Designing a minibinder against a Meloidogyne DSBA-like protein

The target is a DSBA-like thioredoxin domain-containing protein from Meloidogyne.

Target sequence: MSLLHKLPKVTSIDYYFDIVSIPAWILFERFSILKETHKEINFNFRPVHAGTLFTTIGVQVPYTTPNLKKNYFEEQRLFARLHGLNIRTDPETIDNLLDGISSSFHPQCALNMIASKCGFSAFQKISRQFWQRLWVENKALSSQKDLEEALNSSQICLDFNLNENSFSNDEWCNRLNENHREAVEAKFFGIPWTVLHFENDLNSENQAKEFFGIDSWPLICQYLKIPQKMFGDVLLF

Starting binder sequence: MKIAERIEELAESEDPEIFKEAIELFKELFEKYADQNPDGIAYLAYFMIYQADLNDFDELKKELLDFFKEHIKPYFED

Predicted structure:
Amino acid sequence: MSLLHKLPKVTSIDYYFDIVSIPAWILFERFSILKETHKEINFNFRPVHAGTLFTTIGVQVPYTTPNLKKNYFEEQRLFARLHGLNIRTDPETIDNLLDGISSSFHPQCALNMIASKCGFSAFQKISRQFWQRLWVENKALSSQKDLEEALNSSQICLDFNLNENSFSNDEWCNRLNENHREAVEAKFFGIPWTVLHFENDLNSENQAKEFFGIDSWPLICQYLKIPQKMFGDVLLF
Amino acid sequence: MKIAERIEELAESEDPEIFKEAIELFKELFEKYADQNPDGIAYLAYFMIYQADLNDFDELKKELLDFFKEHIKPYFED
């Protein structure tokens, strides 16, 4: 109680995510609901390519050695199980479904295009379909045909010609690169990355608070003044 | 505890008539327990909104969102 009444009011959230991350899927679904229940908060969902960000900031990916690789994939399996996701794809084989090693670059570019041209509802459902395709259906997402199949199965009516504007459009790749620059300016070091922005302070303390991963959920909830046991906490009752 | 588990069980149904039963039971739980356990009530509301979204129950999702805004959210705005 005492900590909550001392916190400034959150006015916006920047959320940086990549479909290669299961923890990012969990937090994406939570923020999507909060967007509906807390319309006073501006939610900015920012698709990024984790590989590009790690290269940009000079940080090794979490699986550069056999022990790191084993721990990383065991951790992803644990998160899936703890949060009730019906994951059927072996995390160690995800690269076989993508265009290169952990390369979700073009699907993430497409998500930026969809958010811009189709609105949030379509963006939310198509993002979910990309996670579902990779992690539940064990289906490739590495070509224009794969993208078209995923979009068709989402049952979202698109208002534009996808063939002219999807994977090869420099504008959406440039927008992805803008998201990368913003994440780096926000002290990015891992996926998913959450940035809370607060109501202006006359003392010019326009501080943002940055959070890595799903493990930051309890702290995020304290700032948002919501129950931390949203989703997957059956012990509440 | 068993009432909350029953609500979750009903809310996972792909049948919108069964989902409506979950909403009615949830509203009864709210009337009895919201002052005592607002966190648990909020959790169940979030759970049901998510399930309605997964099943494309647009009208029922809107009903839950309206109920949340009017009756549940005020418990957390201080």

Every structure and binding outcome here comes from computation, and none from experiment.

1. What happens when the starting binder, our first template, receives L44V and D53E in helix 3? Predicted binding is essentially unchanged. The shorter V44 loses contact with target F237. E53 keeps a salt bridge to target R128 but gives up the aspartate's links to target Q124 and K125, so these contacts may be dispensable. The template stays as it is.

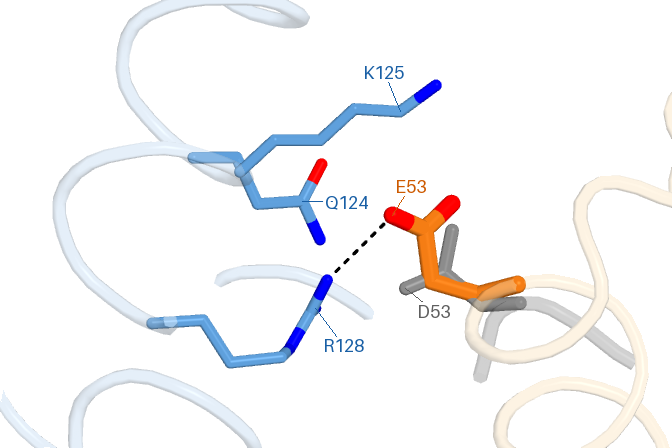
D53E beside target Q124, K125 and R128, with the old side chain gray, the new one orange and target residues blue. These views use one predicted model apiece and draw its polar contacts as dashes; only those that persist from model to model count as bonds in the text.

2. How does L65A in helix 4 fare? It is predicted to improve binding. Alanine still touches target E36, which binder I49 and K61 now also reach, although contacts are lost elsewhere, including the salt bridge from binder D53 to target K125. A smaller side chain may let its neighbours settle closer. This variant becomes the template.

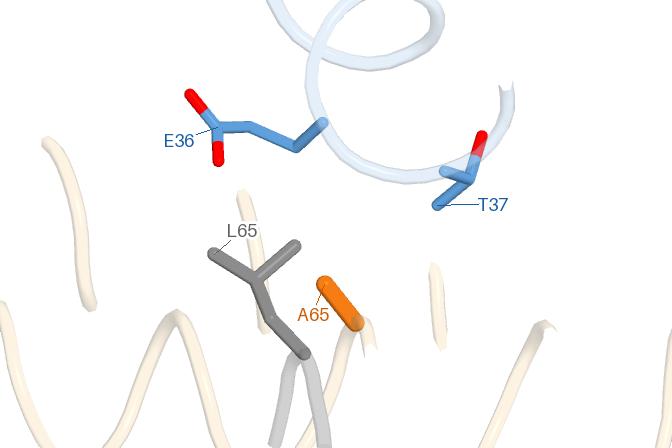
L65A with target E36 and T37.

3. What if two aspartates become nonpolar, through D39A and D56L? Predicted binding is much weaker. In the template, D39 in helix 3 rests against target P227, and the loop residue D56 pairs with target K125. The variant cannot be placed reliably on the target, and either substitution could be responsible.

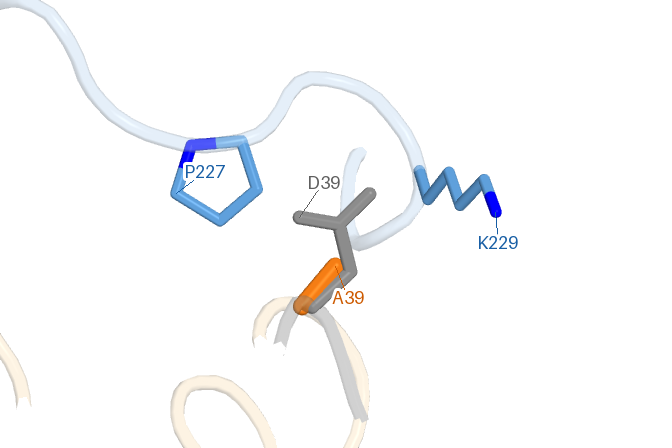
D39A laid onto the template's pose, near target P227 and K229.

4. What about D39F together with I49L? The predicted effect is strongly negative. These helix 3 substitutions put a large ring where D39 meets target P227 and reshape the side chain facing target I33 and E36. No dependable bound arrangement emerges, so the new contacts are unknown.

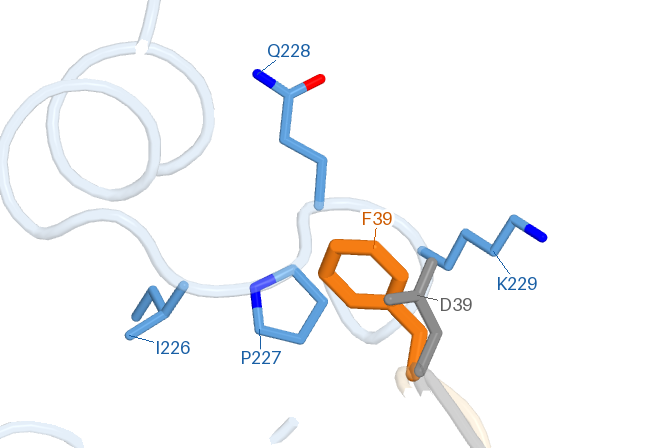
D39F laid onto the template's pose, near target I226, P227, Q228 and K229.

5. What do F68H and K69I do in helix 4? Predicted binding is stronger. H68 keeps the phenylalanine's contact with target T37, and I69 joins it there, whereas lysine had no lasting partner. Binder K73 also recovers a hydrogen bond to that threonine's backbone. Closer packing around it is a plausible reason, and both substitutions enter the template.

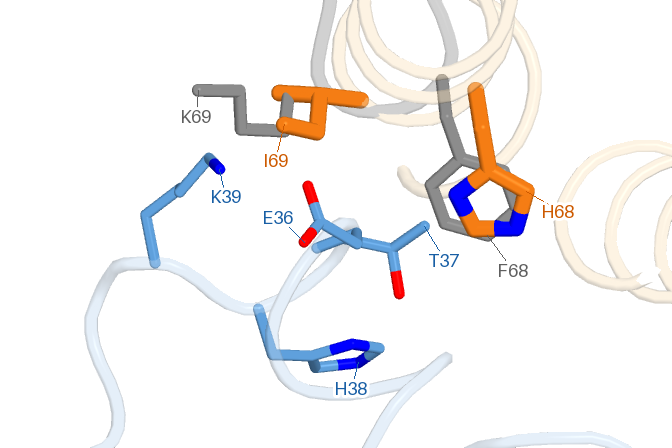
F68H and K69I with target E36, T37, H38 and K39.

6. What follows from removing that new side chain with I69G? The substitution is predicted to impair binding. Glycine loses the contact with target T37, and the hydrogen bond from binder K73 disappears again. Isoleucine probably supports this patch, and glycine may also loosen the helix. The template keeps I69.

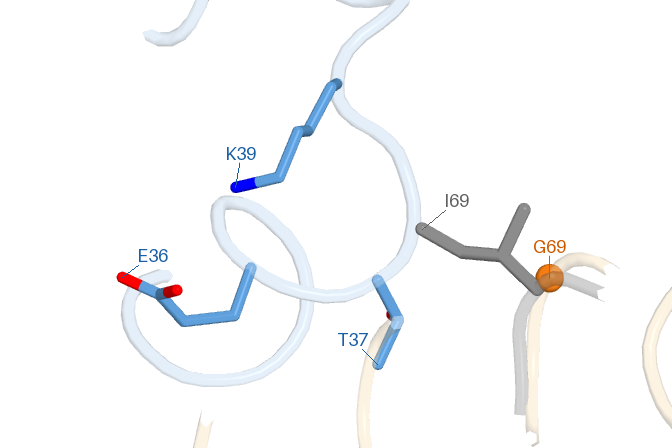
I69G near target E36, T37 and K39.

7. How does helix 3 respond to Y50Q and D53Y? Predicted binding is greatly reduced. The template's Y50 lies across target E29, I33 and F231, while its D53 hydrogen-bonds to target Q124 and pairs with target R128. Losing both ring and charge may undo these interactions, but the variant's placement is too uncertain to tell.

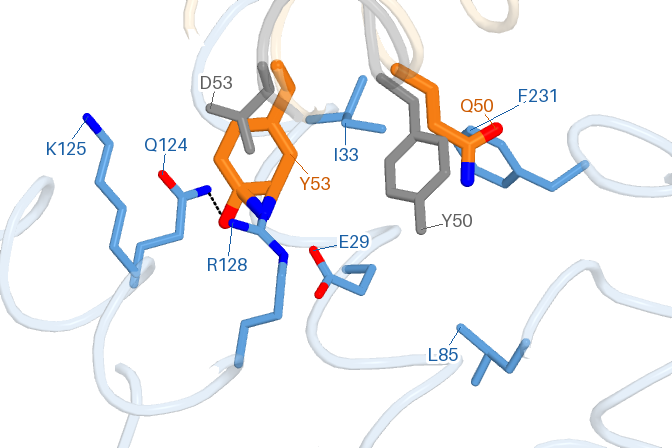
Y50Q and D53Y among target E29, I33, Q124, R128 and F231.

8. What comes of combining Y33F in helix 2 with A42V and Y50I in helix 3? The set is predicted to be highly deleterious. Binder F33 loses a faint contact with target F237, and binder V42 reaches target M230 as well as P227. I50 keeps target I33 and F231 but trades E29 for V234 and L236. The binder shifts, suggesting that these new hydrophobic contacts come at the expense of overall fit.

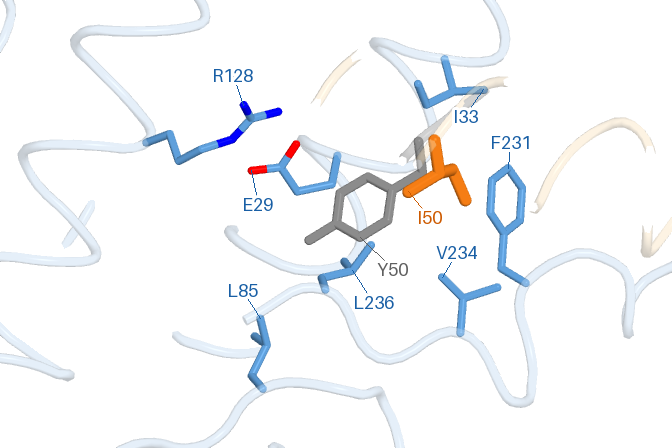
Y50I with target E29, I33, F231, V234 and L236.

9. What does Y46F, which removes a hydroxyl in helix 3, change? It is predicted to be neutral. Phenylalanine keeps the contacts with target I33, L34, T37, P227 and M230 and adds I226. The ring appears to do the work on this mostly nonpolar surface. The template retains Y46.

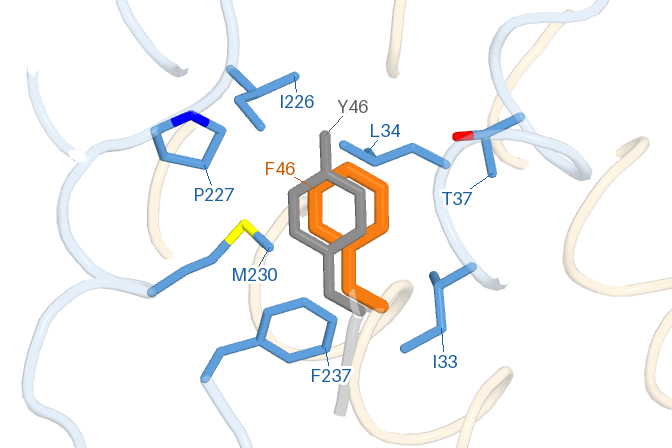
Y46F among target I33, L34, T37, I226, P227 and M230.

10. Where do I41L and A65Y lead? Predicted binding is far weaker. Binder position 41, in helix 3, touches target F237 with either side chain. Y65 spreads beyond target E36 to I33 and T37, while binder K61 loses its salt bridge to target E36. Bulk at position 65 may crowd the interface, though I41L could contribute.

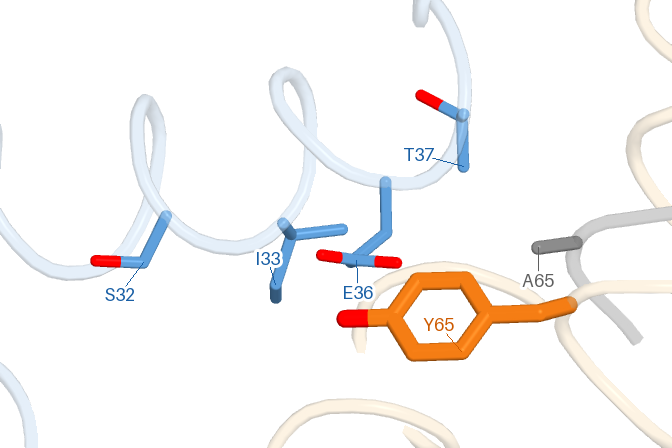
A65Y beside target S32, I33, E36 and T37.

11. How do Y43A, D53A and I69M act together? They are predicted to impair binding severely. A43 in helix 3 keeps target K229 but loses M230, and binder A53 only grazes target R128, its polar bonds gone. M69 touches target T37 and K39, but binder K73 loses its hydrogen bond. The cost cannot be assigned to any single substitution.

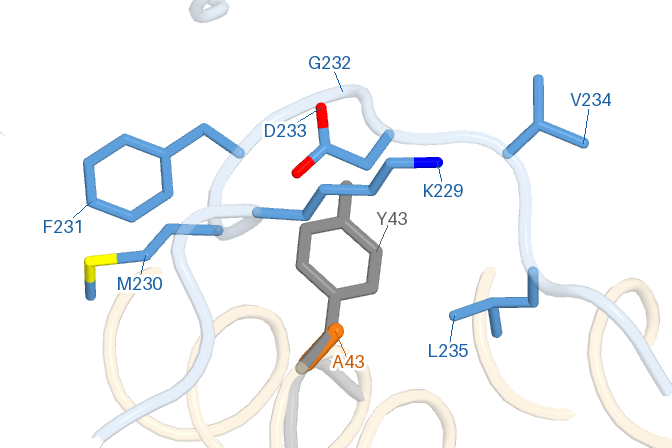
Y43A near target K229, M230 and F231.

12. What is the effect of G40D and A42Y in helix 3 with F76Q in helix 4? Predicted binding is sharply reduced. Binder D40 lacks the glycine's faint contact with target F237, while the new Y42 and Q76 still meet target P227. The binder moves, parting its Y46 from target P227 and its Y50 from target F231. Position 42 may have little room, since the valine-bearing variant also shifts.

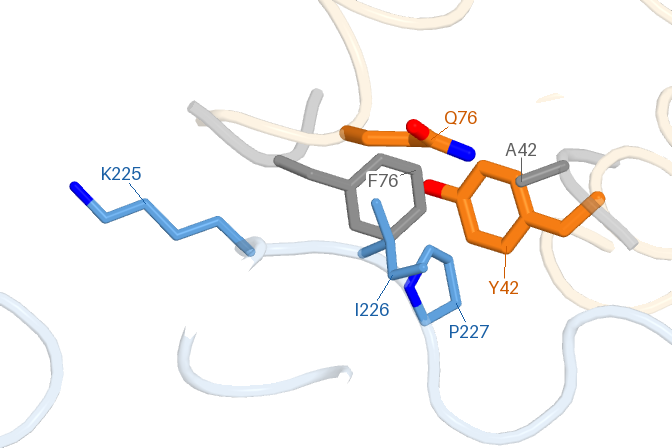
A42Y and F76Q around target K225, I226 and P227.

13. What does H68R do on its own? Its predicted effect is strongly negative. Histidine, like the original phenylalanine, lays a ring against target T37. A long, charged arginine may suit that spot poorly, but there is no trustworthy model of the complex to show why.

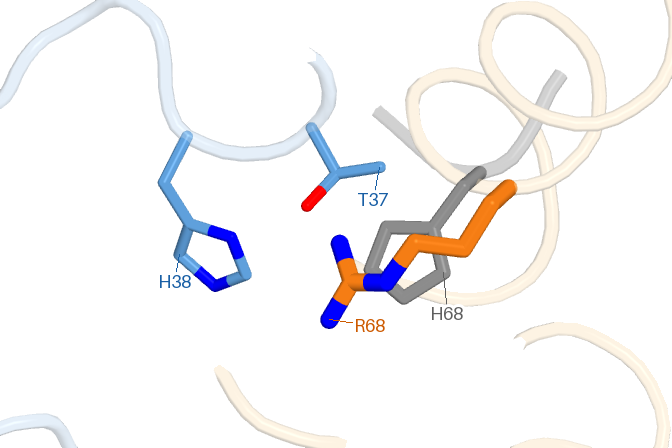
H68R with target T37 and H38.

14. What happens when N37M and L54Q accompany Y46F? Predicted binding is much weaker. Binder loop position 37 lets go of target F237, and Q54 in helix 3 merely brushes target R128, against which leucine rests. F46 keeps most of the tyrosine's contacts. Since Y46F alone is predicted to be neutral, the other substitutions, or the combination, are the likelier cause.

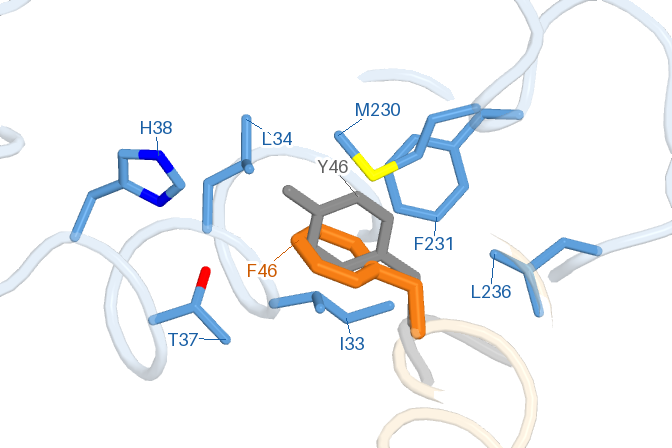
Y46F with target I33, L34, T37, M230 and F231.

15. How does the current template take A65L, a return to the original residue? The reversal is predicted to be highly deleterious. Leucine still touches target E36, but binder Y43, Y46 and Y50 lose target K229, P227 and F231, respectively. Extra bulk on helix 4 seems to disturb the seating of helix 3, in keeping with variant 2.

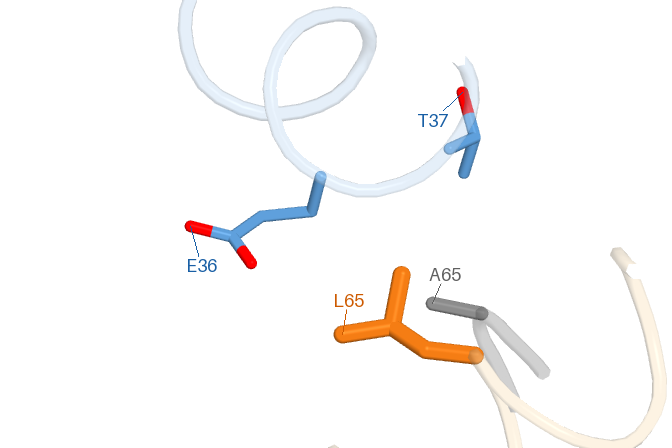
A65L beside target E36 and T37.

16. What do Y43N, A45S and F47W bring to helix 3? Predicted binding is improved. N43 gives up target M230 but touches P227 and hydrogen-bonds to the backbone of target K229. W47 reaches target F231, where phenylalanine had no stable contact, and binder position 45 has no regular partner before or after. The hydrogen bond and the larger ring may both help, although neither is tested alone. All three substitutions join the template.

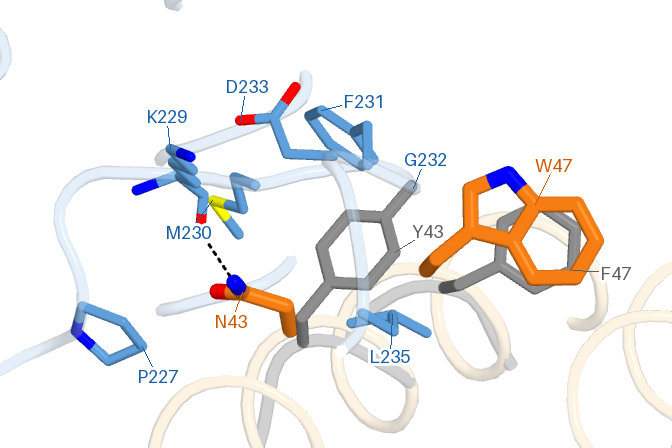
Y43N and F47W with target P227, K229, M230 and F231.

17. How does an asparagine fare in helix 4, through I69N? It is predicted to impair binding greatly. Isoleucine lies against target T37 and K39. Asparagine keeps the former and hydrogen-bonds to the backbone of target E36, but binder K61 loses its salt bridge to that glutamate. Here a new hydrogen bond apparently cannot replace nonpolar packing.

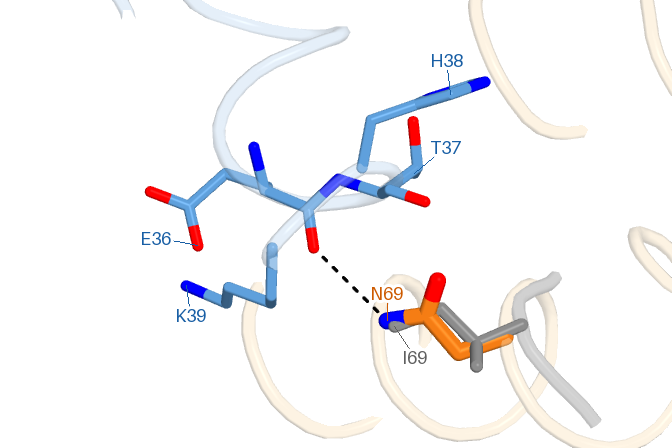
I69N with target E36, T37, H38 and K39.

18. What does A4I in helix 1 do? Predicted binding is about the same. Alanine skims target L235 and isoleucine skims target F237, so the position seems peripheral. Binder W47 also loses its contact with target F231, which cautions against crediting that contact alone for variant 16. The template keeps A4.

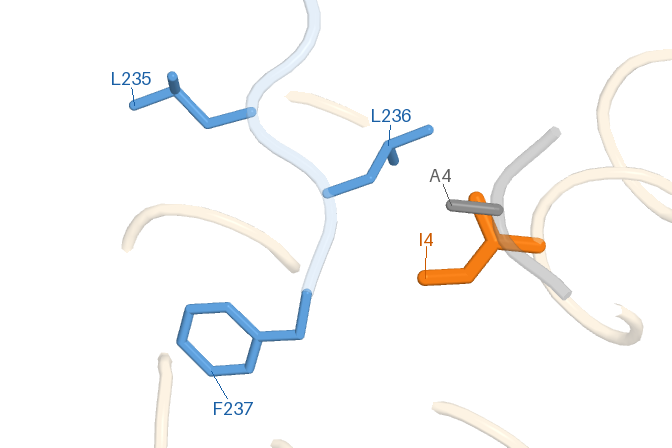
A4I near target L235, L236 and F237.

The best design is variant 16, which carries Y43N, A45S, F47W, L65A, F68H and K69I. Its predicted binding is much stronger than that of the starting binder, and its interface is modelled with confidence.

Final binder sequence: MKIAERIEELAESEDPEIFKEAIELFKELFEKYADQNPDGIANLSYWMIYQADLNDFDELKKELADFHIEHIKPYFED

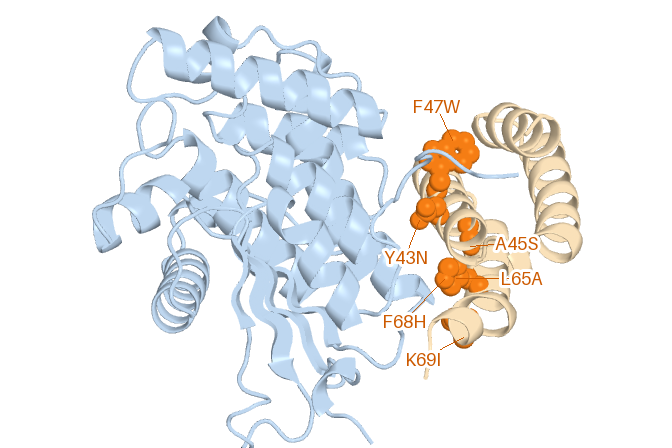
The whole final complex, with the target pale blue, the binder pale orange and side chains that differ from the start as orange spheres.

The predictions favor a binder whose helices 3 and 4 carry the interface. On helix 3, they favor an aromatic ring at position 46, either tyrosine or phenylalanine, against target I33, L34, T37, P227 and M230, with binder Y50 covering target E29, I33 and F231. Binder N43, bonded to the backbone of target K229, is favored as a set with S45 and W47. An acidic side chain at binder position 53 complements target R128. Binder D39, A42, L54 and D56 seem worth keeping, although the evidence for them, as for positions 50 and 53, comes only from combined substitutions.

On helix 4, the predictions favor a small alanine at position 65 facing target E36, with histidine at 68 and isoleucine at 69 against target T37. Binder K61 and K73 flank these with salt bridges to target E36 and E40. The clearest things to avoid are bulk at position 65, arginine at 68, and glycine or asparagine at 69.